# Substitutions in an antibody Fv against ribosome-binding factor A

Target, bacterial ribosome-binding factor A: MMQYRADRLAHELRNEISYIIARELKDPRVGFATITTARVSPDLRHARVFVSVFGPSEQQKETLAALNRAVGFIRRQLSGRLKLRHCPELQFAFDDSIERGAKMDELLAEVNQEQKAADSAATESDSES

Starting Fv, numbered sequentially along each chain: VH: QVQLVQSGAEVKKPGASVKVSCKASGYTFTNYYIHWVRQAPGQGLEWMGRIFPKIGLIKYAPRLQDRVTMTRDTSTSTVYMELSSLRSEDTAVYYCARLDDDGAGGFAYWGQGTTVTVSS VL: DVVMTQSPLSLPVTLGQPASISCKSSQSLDDGPFDALLNWFQQRPGQSPRRLIYEVSNRASGVPDRFSGSGSGTDFTLKISRVEAEDVGVYYCMQSEKGPHTFGQGTRLEIK

Predicted complex (target, then binder):
């Protein structure tokens, strides 16, 4: 059984999740996502995976939501591929940088407003983990 | 080996523009952000922005966003930083930099720096 | 922007003695279960910056174990247990928790 340090695990997660999204996850909404970086907590129990998503803000939100709904499947694939004792809890988040331009600046503002609304709704219902 | 090789020194007058290039090699260019950081003579470091070459995703430092433009050319594995409306305060060494493969931490790879001098 | 404040700004040290550099942020850099994105760089005279420490306490590859980092919240420290001649240069902290990335002013380390 291989022991991982957080930095090594983050590197492997970035690579393996990119593979799983491209090859194993058959949701067309995730096809426009690119994994940019990953972070792993020192205890190896949490991973935050950053994505850049091509497309308008509505599609970006749908893609992120689809990725977060697929966490269970992705974690099962990771456990088998990386021989992990404990697969970390995964959360996908936007990399919130967008190419500078009038159109893109407008899309970024819309995404931020929609995220605030979704976070408020999710906070009231989230009682497990 | 990861290498970032920058264009040569530039001398400019106030009000002009400068465009600095950073050619990457030794890794998959489109998969990593390239950041820009500058250092005025005898002073500290200032982050200017970043670009993700695969899709051209950019974030600029708010202080500079009205004057800085970043672009990339994936066919030559090169990013560009252009600073317009130059002032004497823009005299600095400009660096491109990339994060480590392992994610989360600071700039592991730096270009050699490009000196830009803005003088009357 | 998060302001990063280093002290001291000038640090003359006798060879073989310890050195300590403080970095304070204007806002907490706490990040739940994750270490803060707080990094340290060394810039030797005439060279590009070199990463020393990432995520508060992790040494970058090739960095000697005499360098260590610690801290949380708003207070962070870089320590050099025994200063060597090659350690001369300017040291910067940088935070990456809250955009934009911001650096401390630098601490110039010199040998007495």
């Amino acid at each position: 059984m291989m022991q991982y340090r957080a930095d090594r695990l983050a590197h492997e997660l970035r690579n393996e999740i990119s593979y799983i999204i491209a090859r194993e996850l058959k949701d067309p909404r995730v096809g426009f996502a690119t994994i940019t970086t990953a972070r792993v907590s020192p205890d190896l129990r949490h991973a935050r995976v950053f994505v850049s998503v091509f497309g308008p803000s509505e599609q970006q939100k749908e893609t992120l939501a689809a990725l977060n709904r697929a966490v269970g499947f992705i974690r099962r694939q990771l456990s088998g591929r990386l021989k992990l004792r404990h697969c970390p809890e995964l959360q996908f988040a936007f990399d919130d940088s967008i190419e500078r331009g009038a159109k893109m600046d407008e899309l970024l503002a819309e995404v931020n407003q929609e995220q605030k609304a979704a976070d408020s709704a999710a906070t009231e219902s989230d009682s497990e983990s | 080996q990861v290498q970032l090789v920058q264009s040569g020194a530039e001398v400019k007058k106030p009000g002009a523009s400068v465009k600095v290039s950073c050619k990457a090699s030794g890794y998959t260019f489109t998969n990593y952000y390239i950041h820009w950081v500058r250092q005025a003579p005898g002073q500290g470091l200032e982050w200017m922005g970043r670009i993700f070459p695969k899709i051209g995703l950019i974030k600029y430092a708010p202080r500079l966003q009205d004057r800085v433009t970043m672009t990339r050319d994936t066919s030559t594995s090169t990013v560009y930083m252009e600073l317009s409306s130059l002032r004497s305060e823009d005299t600095a060494v400009y660096y491109c930099a990339r994060l480590d493969d392992d994610g989360a931490g600071g700039f592991a790879y730096w270009g050699q720096g490009t000196t830009v001098t803005v003088s009357s | 922007d998060v302001v990063m404040t280093q002290s001291p700004l000038s640090l003359p040290v006798t060879l073989g003695q310890p050195a300590s550099i403080s970095c304070k942020s204007s806002q907490s850099l706490d990040d739940g279960p994750f270490d803060a994105l707080l990094n340290w760089f060394q810039q030797r005279p005439g060279q590009s910056p070199r990463r020393l420490i990432y995520e508060v306490s992790n040494r970058a590859s090739g960095v000697p174990d005499r360098f260590s980092g610690s801290g949380s919240g708003t207070d962070f420290t870089l320590k050099i247990s025994r200063v060597e001649a090659e350690d001369v240069g300017v040291y910067y902290c940088m935070q990456s928790e809250k955009g934009p990335h911001t650096f401390g002013q630098g601490t110039r380390l010199e040998i007495k």

All structures and outcomes below were predicted computationally, and none was measured.

1. Carrying VH Y32Q/VL F34D, the Fv was predicted to attach far less firmly than the starting baseline. VH Tyr32 had packed against and hydrogen-bonded to target Arg14, while VL Phe34 in CDR-L1 had covered target Arg39 to Ser41 and His46 to Arg48. The mutant could not be placed reliably. Smaller polar side chains probably could not replace this aromatic packing, although neither substitution was tested alone.

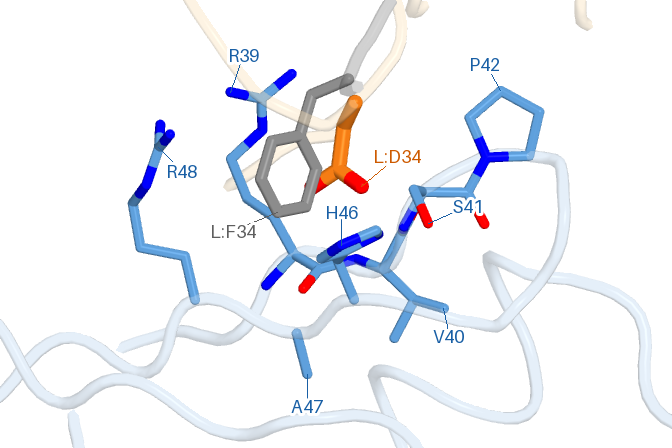
VL F34D laid onto the baseline pose (old side chain gray, new orange), with target Arg39 to Pro42 and His46 to Arg48 in blue. Dashes in these pictures mark polar contacts in a single prediction; the text follows the consensus of the predictions, so the two can differ.

2. The VL D30S mutant was modelled as neither stronger nor weaker than the baseline and was set aside. The pose shifted, but neither side chain at this CDR-L1 position contacted the target consistently, suggesting that the charge was dispensable.

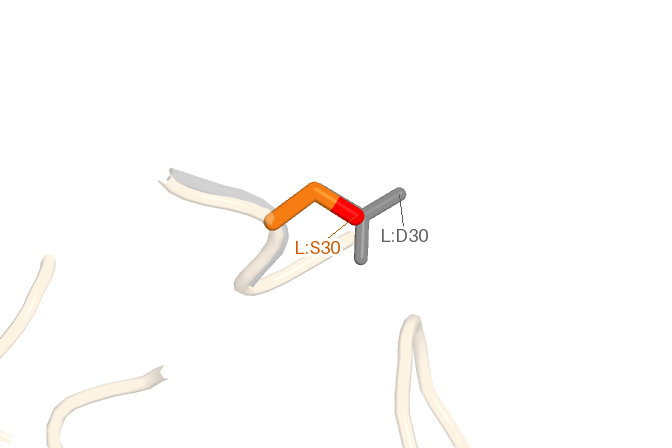
VL D30S, with the baseline laid onto the new pose and no target residue close enough to draw.

3. VL E97L was predicted to be neutral and was not kept. VL Glu97 in CDR-L3 had only grazed target Arg39, and leucine found no lasting contact, consistent with a peripheral position. In the shifted pose, VH Lys59 met target Glu99.

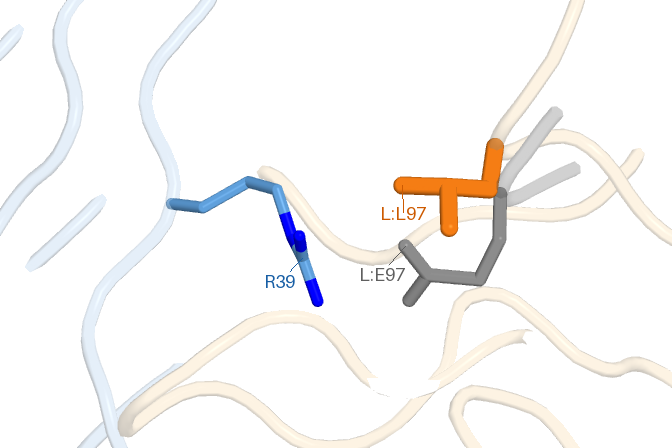
VL E97L, shown with target Arg39.

4. In the VL E55D mutant, predicted recognition roughly equalled that of the baseline, which was retained. VL Glu55 in CDR-L2 had formed a salt bridge with target Arg39. The shorter aspartate lost it and the pose moved, so this bridge appeared to contribute little on balance.

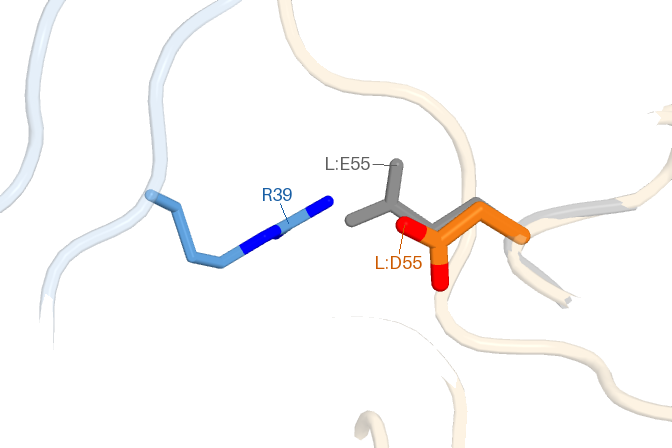
VL E55D and target Arg39, with the baseline laid onto the new pose.

5. The computed outcome of VL D35A was an improvement, and this mutant became the baseline. Both residues at this CDR-L1 position hydrogen-bonded to target Arg39 through the backbone, which required no carboxylate. As the pose shifted, VH Lys59 gained packing against target Glu99 and VH Phe52 lost contact with target Ser52. These changes did not clearly explain the gain.

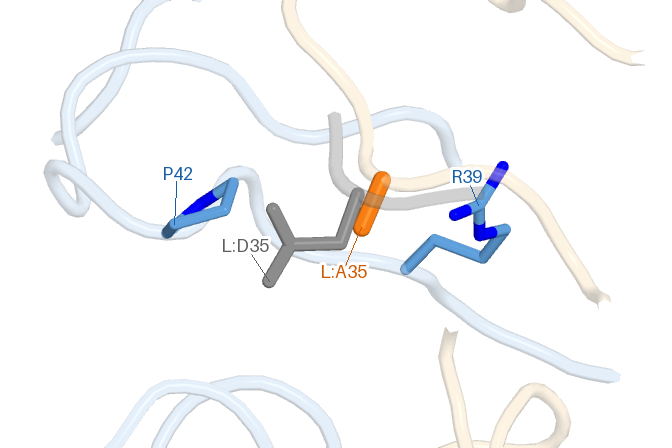
VL D35A, shown with target Arg39 and Pro42.

6. Carrying VH F52Y/VL F34N, the Fv was expected to attach far less firmly than the baseline. VH Phe52 in CDR-H2 had rested on target Thr34 and Thr36, and VL Phe34 on the patch around target Arg39 and Arg48. No dependable pose emerged. A polar replacement of VL Phe34 again accompanied a large loss, implicating its ring, although the added VH hydroxyl could also have contributed.

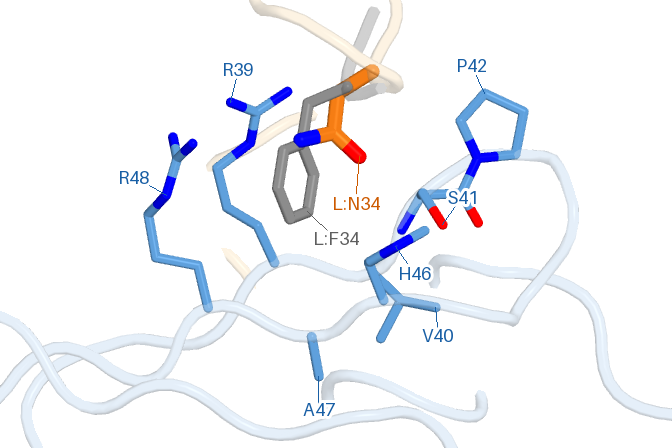
VL F34N laid onto the baseline pose, with target Arg39 to Pro42 and His46 to Arg48.

7. VH Y33G/VL A35L was predicted to be a large setback. VH Tyr33 in CDR-H1 had packed against target Thr36 and Asp95 and hydrogen-bonded to the latter; glycine kept none of this, and the pose moved. VL Leu35 preserved the backbone bond to target Arg39 and added packing against target Pro42. The missing ring was thus the likelier cause, although the substitutions were not separated.

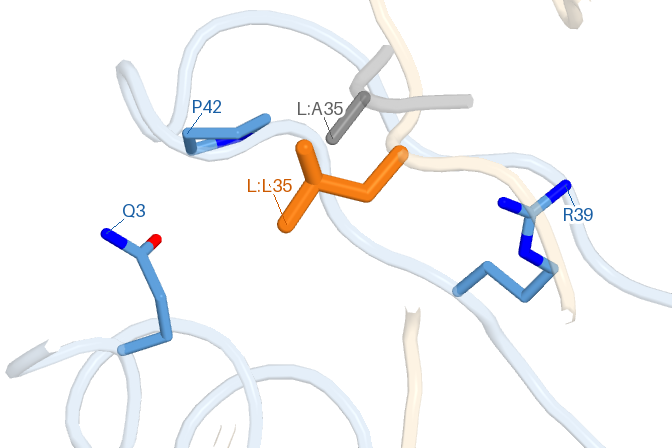
VL A35L, shown with target Gln3, Arg39 and Pro42.

8. In the VL P33H mutant, modelled recognition was poorer than in the baseline. Proline and histidine both lay against target His46, so the contacts did not account for the loss. Proline's restricted backbone may have helped CDR-L1 position the adjacent VL Phe34.

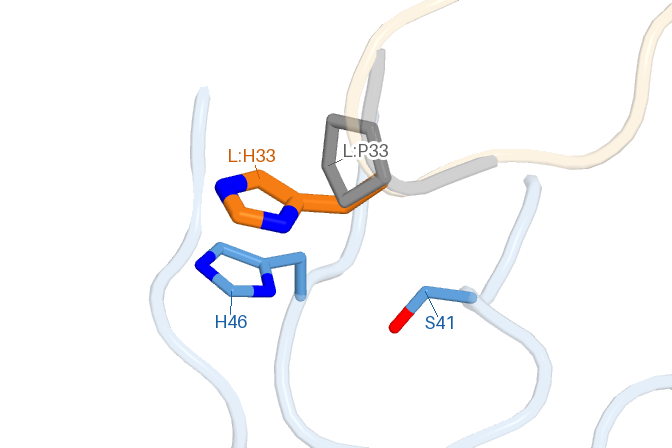
VL P33H, shown with target Ser41 and His46.

9. The predicted outcome of VH D102G/VL E97Q was an improvement, and both substitutions entered the baseline. VH Asp102 in CDR-H3 had pressed against target Asp7, whereas glycine lightly brushed target Asp7, Ala10, His11, Arg14 and Ala38. VL Gln97, like glutamate, only grazed target Arg39. VH Arg50 gained a salt bridge to target Asp96, VH Leu57 packing against target Ser97, and VH Asp101 a backbone hydrogen bond to target Arg14, while VH Lys59 left target Glu99. Relief of charge repulsion beside the target helix was plausible, but neither substitution was isolated.

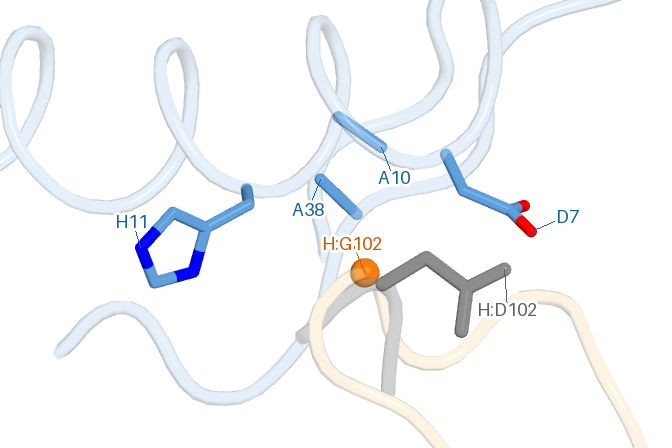
VH D102G, shown with target Asp7, Ala10, His11 and Ala38.

10. Carrying VH Y33F/G56A, the Fv was predicted to attach about as firmly as the baseline, which stood. VH Phe33 lacked tyrosine's hydrogen bonds to target Asp95 and Ser97 but still packed against target Thr37 and Asp95, adding Thr36. VH position 56 engaged the target in neither form. VH Arg50 lost its bonds to target Asp96 and Ser97, and VH Ile55 its contact with target Phe54. The ring at VH position 33 therefore seemed more important than the hydroxyl.

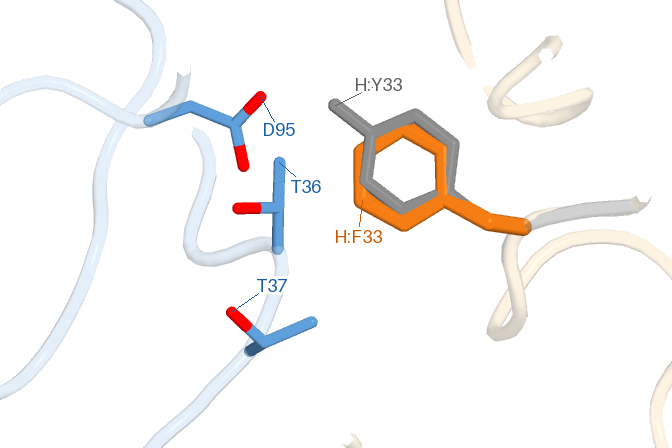
VH Y33F and target Thr36, Thr37 and Asp95, with the baseline laid onto the new pose.

11. The VH R50M/VL S57N mutant was computed to be neither stronger nor weaker and was not adopted. Methionine lost the salt bridges from VH Arg50 to target Asp95 and Asp96 and the hydrogen bond to target Ser97. VL position 57 remained without a stable contact. Links from VH Tyr33, Ile55 and Lys59 to target Ser97, Phe54 and Asp96, respectively, also disappeared. The polar network may have done little more than repay the cost of shedding water.

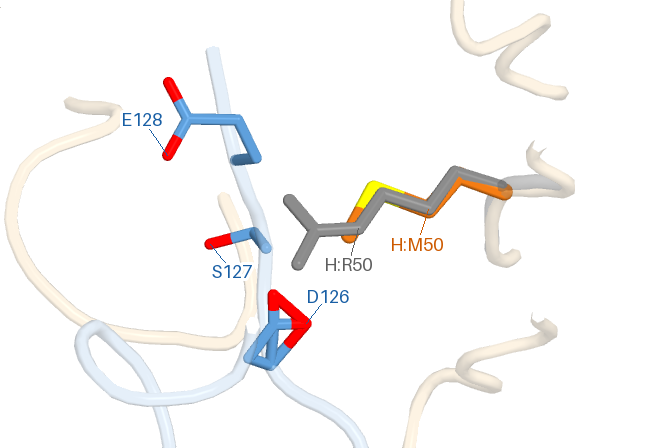
VH R50M and target Asp126, Ser127 and Glu128, with the baseline laid onto the new pose.

12. VH A104P was modelled as neutral, leaving the baseline unchanged. VH Ala104 in CDR-H3 had skimmed target Ala38, whereas proline packed against target Arg39. Loss of the backbone hydrogen bond between VH Asp101 and target Arg14 may have offset that contact.

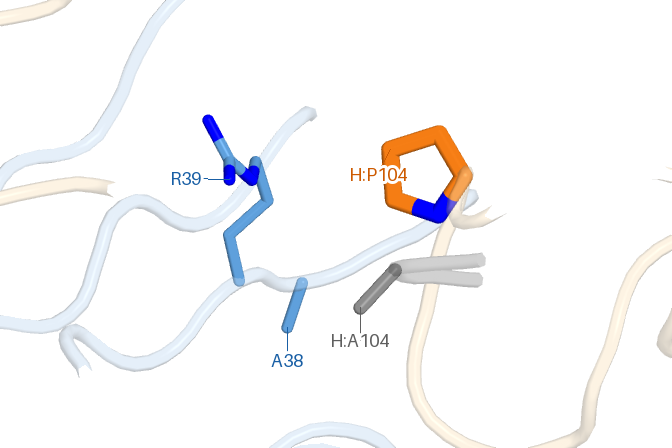
VH A104P and target Ala38 and Arg39, with the baseline laid onto the new pose.

13. In the VH F52S mutant, predicted recognition was far poorer than in the baseline. Serine lost the packing of VH Phe52 against target Thr36, and the pose shifted. VH Tyr33 and Arg50 lost hydrogen bonds to target Ser97, and VH Arg50 its bridge to target Asp95, although VH Lys59 reached target Glu99. The ring probably seated this side of the Fv on the target strand.

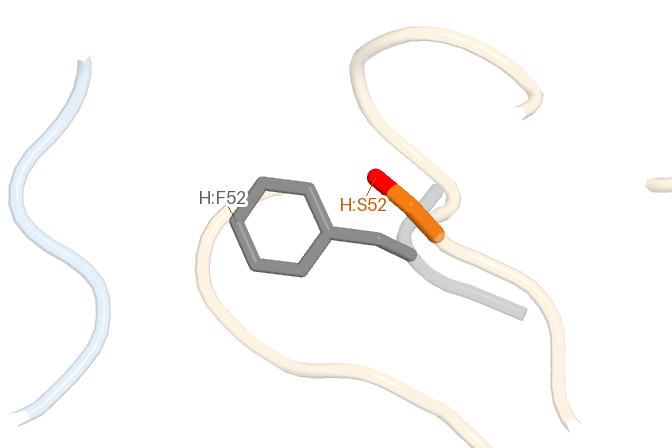
VH F52S, with the baseline laid onto the new pose and no target residue close enough to draw.

14. The computed outcome of VH D101T was essentially no change, and it was not kept. Threonine preserved packing against target His11 but lacked the backbone hydrogen bonds to target His11 and Arg14, and VH Ile55 left target Phe54. These CDR-H3 bonds thus appeared dispensable.

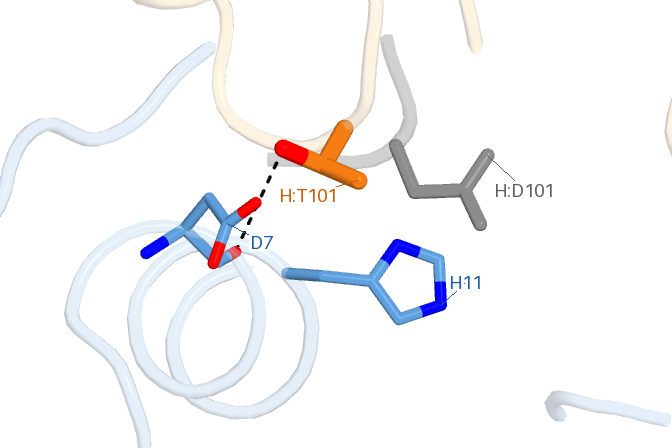
VH D101T and target Asp7 and His11, with the baseline laid onto the new pose.

15. Carrying VH D100P/VL L37F, the Fv was predicted to attach less firmly than the baseline. VH Pro100 removed a like charge near target Asp7 but made no consistent contact. VL Phe37 packed against target Arg39 as leucine had, while framework VL Tyr54 lost its hydrogen bond to target Asp7. Loop strain from proline or crowding by phenylalanine could have outweighed any electrostatic relief.

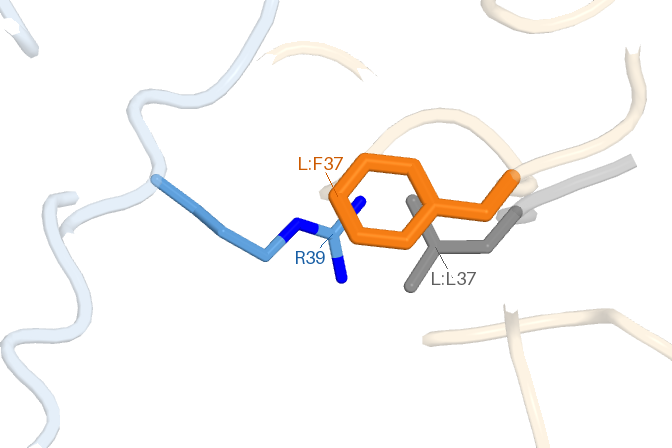
VL L37F, shown with target Arg39.

The best design was mutant 9, which carried VH D102G and VL D35A/E97Q and was predicted to bind far better than the starting Fv.

Final sequence: VH: QVQLVQSGAEVKKPGASVKVSCKASGYTFTNYYIHWVRQAPGQGLEWMGRIFPKIGLIKYAPRLQDRVTMTRDTSTSTVYMELSSLRSEDTAVYYCARLDDGGAGGFAYWGQGTTVTVSS VL: DVVMTQSPLSLPVTLGQPASISCKSSQSLDDGPFAALLNWFQQRPGQSPRRLIYEVSNRASGVPDRFSGSGSGTDFTLKISRVEAEDVGVYYCMQSQKGPHTFGQGTRLEIK

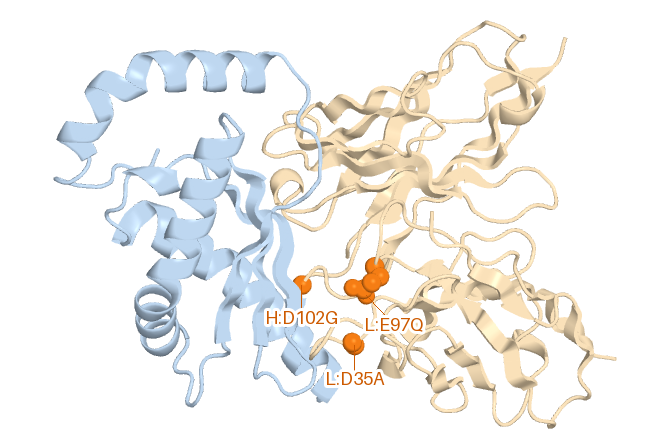
The final complex, with the target pale blue, the Fv pale orange and side chains differing from the start as orange spheres.

Overall, the predictions favored aromatic packing on the target's strands: VH Phe52 against target Thr36, tyrosine or phenylalanine at VH position 33 against target Thr37 and Asp95, and VL Phe34 across the patch bearing target Arg39 and Arg48. Only VH Phe52 was tested alone. They also favored proline at VL position 33, alanine over aspartate at VL position 35 and, alongside VL Gln97, glycine at VH position 102 near target Asp7. VL Asp31 bridged target Arg39 and Arg48 but was never varied, whereas the salt bridges of VH Arg50 and VL Glu55 appeared expendable. The changes to avoid were small or polar replacements for the three aromatic residues, VL P33H, and the VH D100P/VL L37F combination.